The target is a bacterial DUF5615 domain-containing protein.

Target sequence: MTIALYMDEQVPKPITTGLRQRGVDVLTVQEDNHTGVLDPILLDRATELGRVIFSQDDDFLTEAHRRQAEGINFAGVIYTHQRNVSIGDCVRDLEVIAKASNPEDCANCVYYLPL

Starting nanobody, numbered sequentially along its chain: EVQLVESGGGVVQPGGSLRLSCAASGFTLSDYPMYWYRQAAGIERELIASIHRNGRTYYVKSVKGRFTISRDNSENTMYLQMNSLRAEDTGLYYCAKSKAPDGYDDDYYRDENQYWGQGTLVTVSS

A model of the two together, with the target as the first chain:
């Protein structure tokens, strides 16, 4: 019904904690036992789990744009440069996306924070 | 001093409409993302809608298509138009602004550091 998230390994733990306190369904790469896995494989994993990946890593943007150009499906990417949003603003924007979107809104798309 | 004052709540029948107002002072409303939350008795506050600096709006699924958030920058006021009201919409409605500090970010721990109004009560009698 709402969007479930997949948190990249480098995402600060306070973001994950804040989202869970707000009732957002979050799974981390660490909890999924995929630490150290290459970005294209993580995007496939997130898509397999039906989760939209959140990352601060430019490599996910590159991979997402490649998939868009080649017509390869993925569940979606939410991206921010670490310095563009505070931790709290990031939590609030991710909550908005998770609760305001359907999977079809995120599929094959890249969202940029801040909203 | 930052202040948010909600108004426009009342008693309405299912299917009815209300328009809530959030009058802001102490800051320019359009410079910040702004939020509507609601709280039913015995439940934590829940996000229902947001309007962002670029004018984009977002709605949680339970209100999407029925509620419309807007703002009037000349009056420094945000609005929530609520249509097709249901008994489940009953609650205390708050507008909210993040603290949005340019220095140390206290948001790390909790959302409790947002600015809130006193709330305006909406009752939809079934």
């Amino acid at each position: 019904m709402t969007i479930a998230l997949y948190m990249d390994e480098q995402v600060p733990k306070p973001i994950t904690t804040g989202l869970r306190q707000r009732g957002v369904d979050v799974l981390t790469v660490q909890e999924d036992n995929h630490t150290g896995v290459l970005d294209p494989i993580l995007l496939d994993r997130a898509t397999e789990l039906g989760r939209v990946i959140f990352s601060q890593d430019d490599d996910f943007l590159t991979e997402a744009h490649r998939r868009q150009a080649e017509g390869i499906n993925f569940a979606g990417v939410i991206y921010t440069h670490q310095r563009n949003v505070s931790i709290g603003d990031c939590v609030r924007d991710l909550e908005v996306i998770a609760k305001a979107s359907n999977p079809e809104d995120c599929a094959n798309c890249v969202y940029y924070l801040p909203l | 001093e930052v202040q948010l004052v909600e108004s426009g709540g009342g008693v309405v029948q299912p299917g009815g409409s209300l328009r809530l107002s959030c009058a802001a002072s102490g800051f320019t409303l359009s410079d910040y993302p702004m939020y509507w939350y609601r709280q039913a008795a015995g439940i934590e506050r829940e996000l229902i809608a947001s309007i962002h600096r670029n004018g984009r709006t977002y709605y949680v699924k339970s209100v999407k298509g029925r509620f419309t958030i807007s703002r009037d920058n000349s009056e420094n006021t945000m609005y929530l138009q609520m249509n097709s009201l249901r008994a489940e919409d009953t609650g205390l409605y708050y507008c909210a602004k993040s603290k949005a500090p340019d220095g140390y970010d206290d948001d790390y721990y909790r959302d409790e550091n947002q600015y809130w109004g006193q709330g305006t009560l909406v009752t939809v009698s079934s």

All structures and changes in binding described here are computed predictions, not measurements.

## Ser50 to Met

What happens when the binder's Ser50, in CDR2, becomes Met? The variant scores far below the starting design. Serine only grazes the target's Val96, and with methionine no reliable complex can be modelled. The longer side chain may need more room than the site offers.

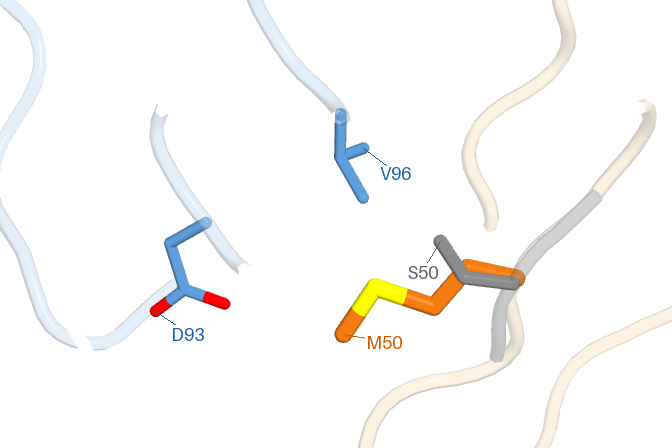
Ser50 to Met, with the old side chain in gray, the new one in orange, and the target's Asp93 and Val96 in blue. In every panel, a dashed line is a polar contact in that particular model; the text goes by what most predictions agree on, which may be fewer bonds.

## Asn54 to Asp

How does Asn54 to Asp, also in CDR2, fare? It is predicted to weaken binding greatly. Asparagine hydrogen-bonds to the backbone of the target's last residue, Leu115, whereas the variant cannot be placed with confidence. Aspartate lacks the amide's hydrogen-bond donor, and its negative charge may sit poorly near the chain's terminal carboxylate.

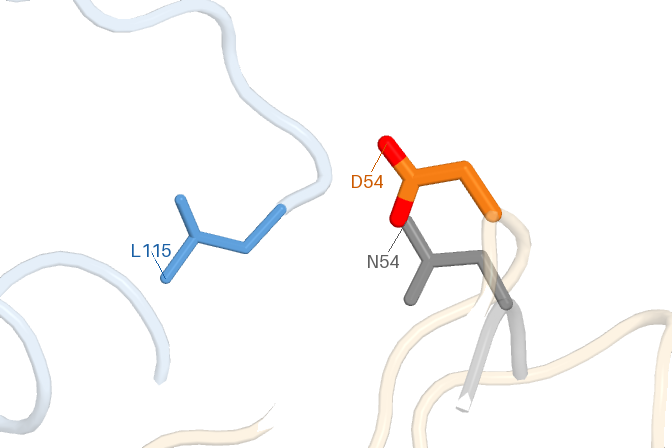
Asn54 to Asp, beside the target's Leu115.

## Tyr35 to Asn

What follows from changing Tyr35 to Asn in CDR1? Expected affinity falls sharply. Tyrosine rests against the target's Arg92, and without it the binder finds no dependable pose. An aromatic ring offers arginine a broad surface that a small amide probably cannot replace.

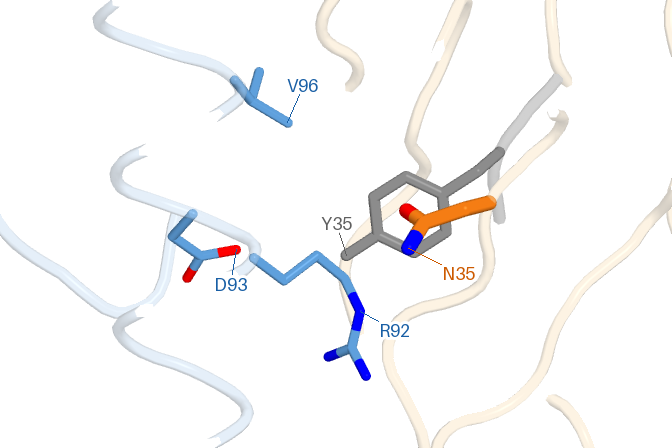
Tyr35 to Asn, with the target's Arg92, Asp93 and Val96.

## Asp102 to Tyr

In CDR3, what does Asp102 to Tyr do? This variant scores far above the start and becomes the working design. Aspartate has no lasting contact, while tyrosine packs against the target's Asp89. The binder's Tyr109 also gains packing with the target's Arg22 and Gly88, and a hydrogen bond to that arginine. The edit plausibly helps by adding contact surface while removing a negative charge near an acidic residue.

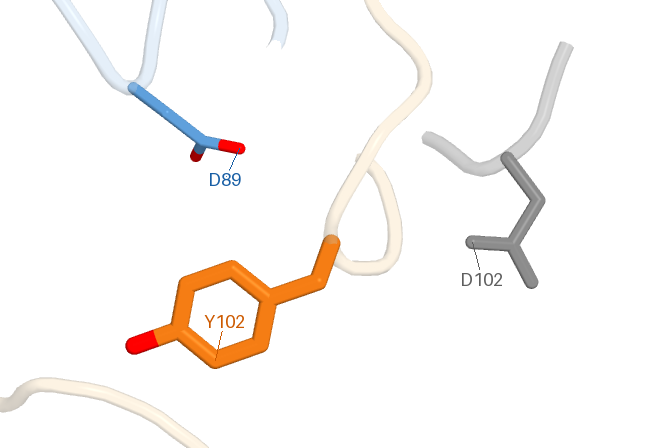
Asp102 to Tyr near the target's Asp89, with the old binder laid onto the new pose.

## Tyr102 to Arg

How does Tyr102 to Arg compare at the same position? It is expected to reduce affinity, so tyrosine stays. Although arginine could in principle pair with the target's Asp89, it makes no persistent contact. The ring's packing disappears, as do the contacts the binder's Tyr109 has just gained. A complementary charge alone seems insufficient here.

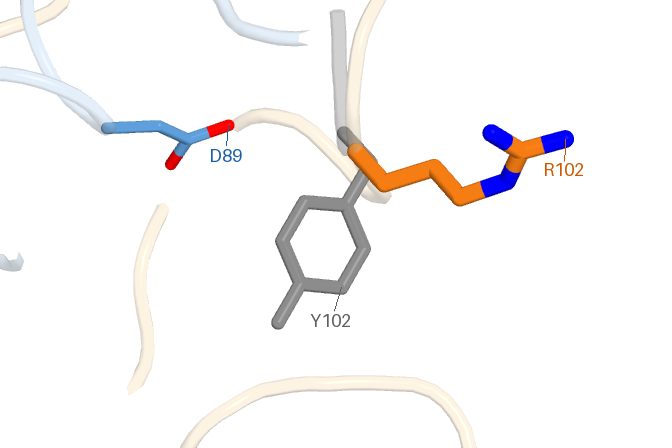
Tyr102 to Arg, with the target's Asp89.

## Ser98 to Pro

What is the effect of Ser98 to Pro, early in CDR3? It is predicted to strengthen binding and joins Tyr102 in the working design. Serine merely brushes the target's Arg92, but proline packs against it and may also stiffen the loop. The binder's Lys61 gains contact with the target's Asn102. Meanwhile, the binder's Tyr109 lets go of the target's Arg22 and Gly88, suggesting those contacts are dispensable.

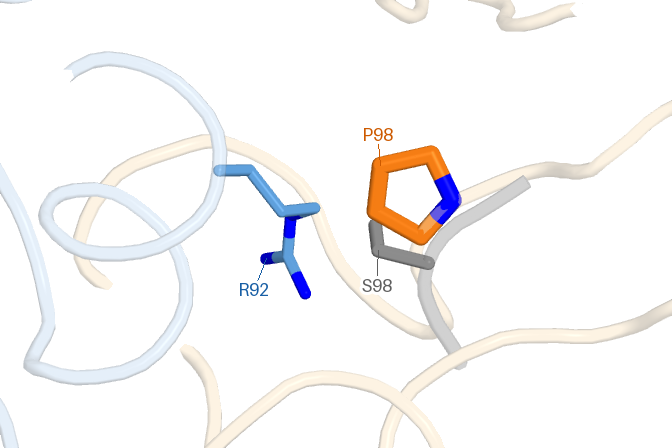
Ser98 to Pro, beside the target's Arg92.

## Ser50 to Met in a new background

With both CDR3 edits in place, how does Ser50 to Met fare? It scores far below the working design. This time methionine packs against the target's Val96, and the binder's His52 hydrogen-bonds to the backbone of the target's Leu115. However, the binder's Tyr58 and Gln114 lose their respective contacts with the target's Ala100 and Arg92. The added bulk may unsettle the surrounding fit.

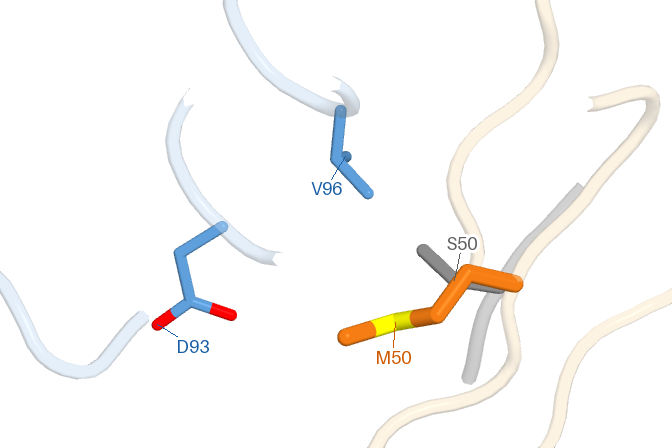
Ser50 to Met, with the target's Asp93 and Val96.

## Tyr58 to Ile

What comes of Tyr58 to Ile in CDR2? Predicted binding is much weaker. Tyrosine spans the target's Val96, Ala100 and Leu115, but isoleucine reaches only Val96. The binder's Lys61 also shifts from the target's Asn102 to its Met1. A shorter, branched side chain appears unable to cover this wide nonpolar patch.

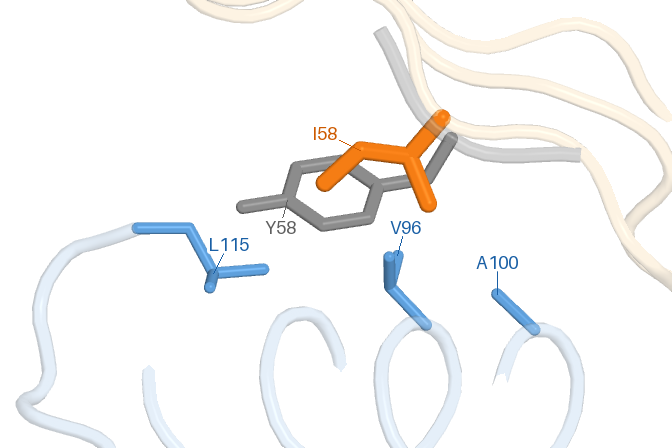
Tyr58 to Ile, with the target's Val96, Ala100 and Leu115.

## Tyr58 to Met and Arg110 to Asp

What if Tyr58 to Met is paired with Arg110 to Asp in CDR3? Together they are expected to reduce affinity greatly. Methionine retains contact with the target's Val96 and Ala100 but misses Leu115, while aspartate gives up the packing that Arg110 makes with the target's Arg22. Each edit removes a contact, so this variant alone cannot divide the blame.

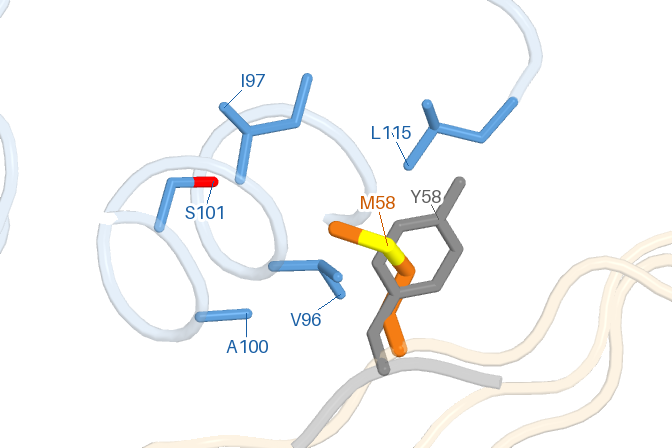
Tyr58 to Met, among target residues including Val96, Ala100 and Leu115.

## Pro98 to Glu

How does the binder respond to Pro98 to Glu? It scores far below the working design, and proline stays. Glutamate packs against the target's Arg92 and forms a salt bridge with it, while the binder's Asn54 gains a hydrogen bond to the backbone of the target's Leu115. Yet the binder loses Lys61's backbone hydrogen bond to the target's Lys99, along with packing by its Tyr58 and Gln114 on the target's Ala100 and Arg92. Proline's hold on loop shape may matter more than a charge pair.

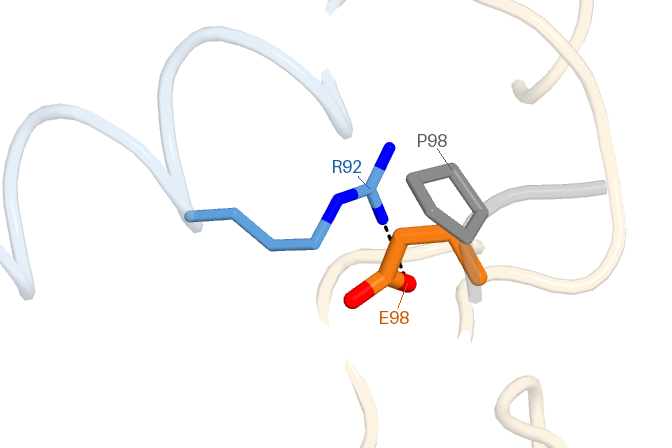
Pro98 to Glu, beside the target's Arg92.

## Ser50 to Arg and Tyr109 to Gln

What results from Ser50 to Arg in CDR2 together with Tyr109 to Gln in CDR3? The pair is predicted to weaken binding. Arginine forms a salt bridge with the target's Asp93 and leans on its Val96, while glutamine, like tyrosine, only skims the target's Gln21. The binder's Asp105 gains hydrogen bonds, but its His52 and Tyr58 come away from the target's Leu115 and Ala100, respectively. Crowding at position 50 would fit the methionine results, though neither edit is isolated.

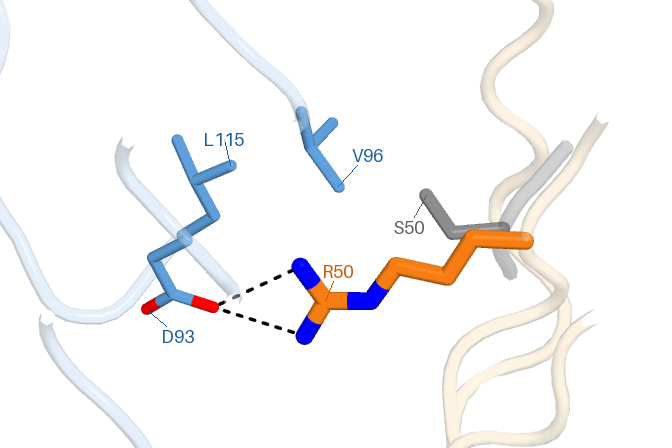
Ser50 to Arg, with the target's Asp93, Val96 and Leu115.

## Asn113 to Tyr

Where does Asn113 to Tyr, late in CDR3, rank? It scores about level with the working design and is not kept. Tyrosine turns a glancing touch on the target's Arg92 into packing, but the binder's Gln114 loses its own packing on that residue. The two changes may simply cancel.

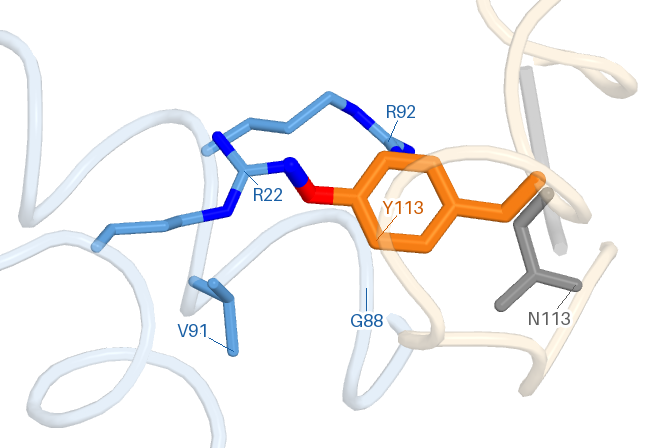
Asn113 to Tyr, with the target's Arg22, Gly88, Val91 and Arg92.

## Arg110 to Asp

What does Arg110 to Asp do by itself? Predicted binding is essentially unchanged, and arginine stays. Contact with the target's Arg22 vanishes at little apparent cost. This points to Tyr58 to Met as the main source of the large loss when the two edits come together.

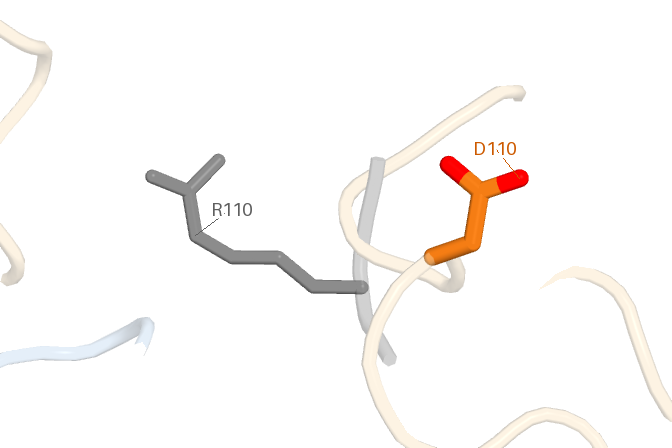
Arg110 to Asp, with the old binder laid onto the new pose and no target residue near enough to draw.

## Asp107 to Asn and Tyr109 to Asn

How do Asp107 to Asn and Tyr109 to Asn fare together in CDR3? They are expected to enhance affinity, and both enter the working design. Neither position makes more than a light touch: 107 shifts from the target's Pro14 and Ile87 to its Gly88, and 109 skims the target's Arg22 as well as Gln21.

The clearer change is at the binder's Asp105, which gains backbone hydrogen bonds with the target's Ser86, Ile87 and Gly88. The loop may settle better against the start of that helix, outweighing lost packing by the binder's Tyr58 and Gln114 on the target's Ala100 and Arg92. Neither edit can be credited alone.

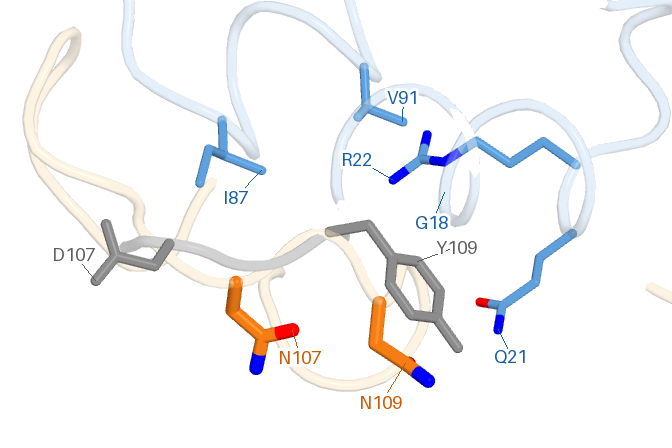
Asp107 to Asn and Tyr109 to Asn, with target residues including Gln21, Arg22 and Ile87.

## Asn113 to Glu

What happens now with Asn113 to Glu? The variant scores below the working design. In this background asparagine hydrogen-bonds to the target's Arg92, whereas glutamate hardly reaches it despite the opposite charge. The binder's Lys61 gains a hydrogen bond to the backbone of the target's Ser101, but the binder's Asp105 loses its new backbone bonds, suggesting that the loop is less well seated.

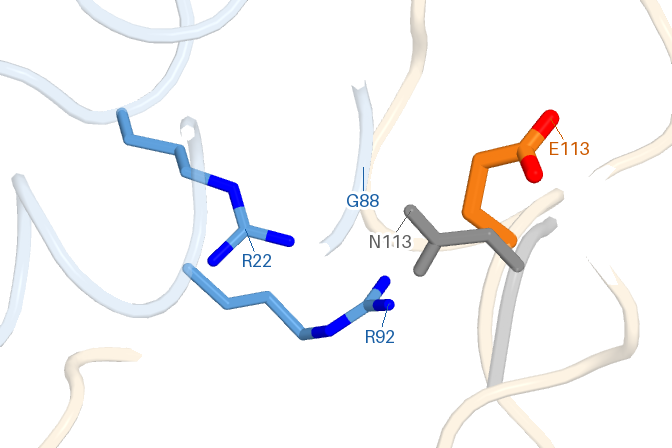
Asn113 to Glu, with the target's Arg22, Gly88 and Arg92.

## Tyr108 to Asn

What is the outcome of Tyr108 to Asn in CDR3? Expected affinity stays about the same, and tyrosine is retained. Its ring lies across the target's Pro14, Thr17, Gly18 and Gln21. Asparagine keeps the Gly18 contact and a backbone hydrogen bond to the target's Arg22, and adds a bond to the backbone of Pro14. That polar contact may compensate for the lost surface.

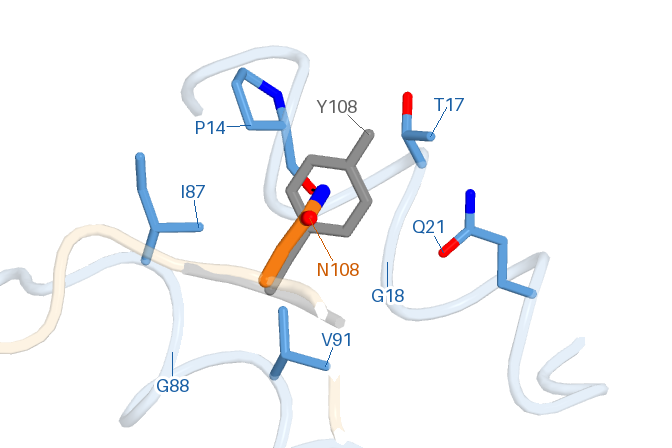
Tyr108 to Asn, with target residues including Pro14, Thr17, Gly18 and Gln21.

## Tyr35 to Arg

Back in CDR1, how does Tyr35 to Arg compare? It is predicted to weaken binding severely. Tyrosine packs against the target's Arg92, but the variant yields no trustworthy pose to inspect. Repulsion between arginines is possible, though the similar result with asparagine suggests that losing the ring is the shared problem.

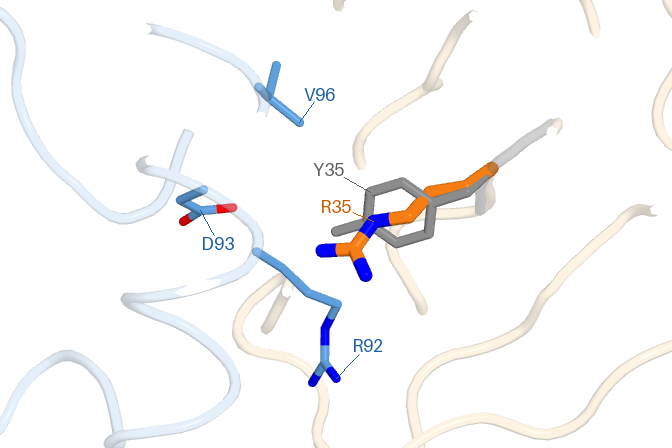
Tyr35 to Arg laid onto the earlier design's pose, with the target's Arg92, Asp93 and Val96.

## What the predictions favor

The best design of the series carries Ser98 to Pro, Asp102 to Tyr, Asp107 to Asn and Tyr109 to Asn, and it scores far above the start with a confidently modelled interface.

Final sequence: EVQLVESGGGVVQPGGSLRLSCAASGFTLSDYPMYWYRQAAGIERELIASIHRNGRTYYVKSVKGRFTISRDNSENTMYLQMNSLRAEDTGLYYCAKPKAPYGYDDNYNRDENQYWGQGTLVTVSS

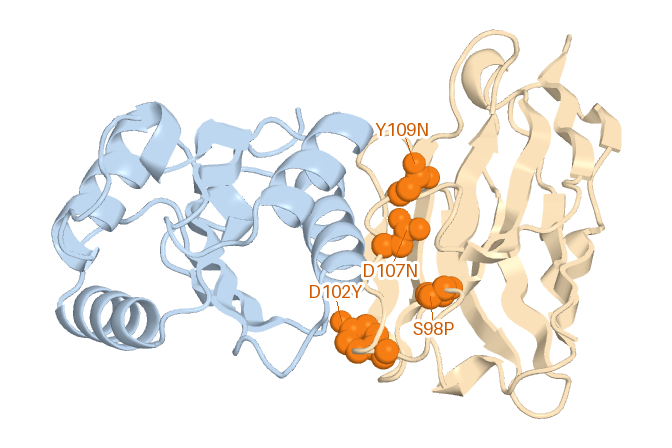
The final complex, with the target in pale blue, the binder in pale orange and the side chains that differ from the start as orange spheres.

The predictions favor aromatic packing along the target helix that bears Asp89, Arg92 and Val96. The binder's Tyr102 meets the first, its Tyr35 the second, and its Tyr58 the third along with the target's Leu115. Every nonaromatic alternative tried at these positions scores lower.

In CDR3, they favor proline at 98 and a neutral side chain at 113, both against the target's Arg92. Paired asparagines at 107 and 109 also do well, perhaps by helping the binder's Asp105 hydrogen-bond to the target's Ser86 through Gly88. Binder positions 108 and 110 tolerate the edits tried, while CDR2 does best with a small serine at 50 and an uncharged amide at 54.

The predictions argue against bulk at binder position 50 and against adding a charge merely because the target has an opposite one nearby. Even variants that form new salt bridges can score lower, so each new contact has to be weighed against what the rest of the interface gives up.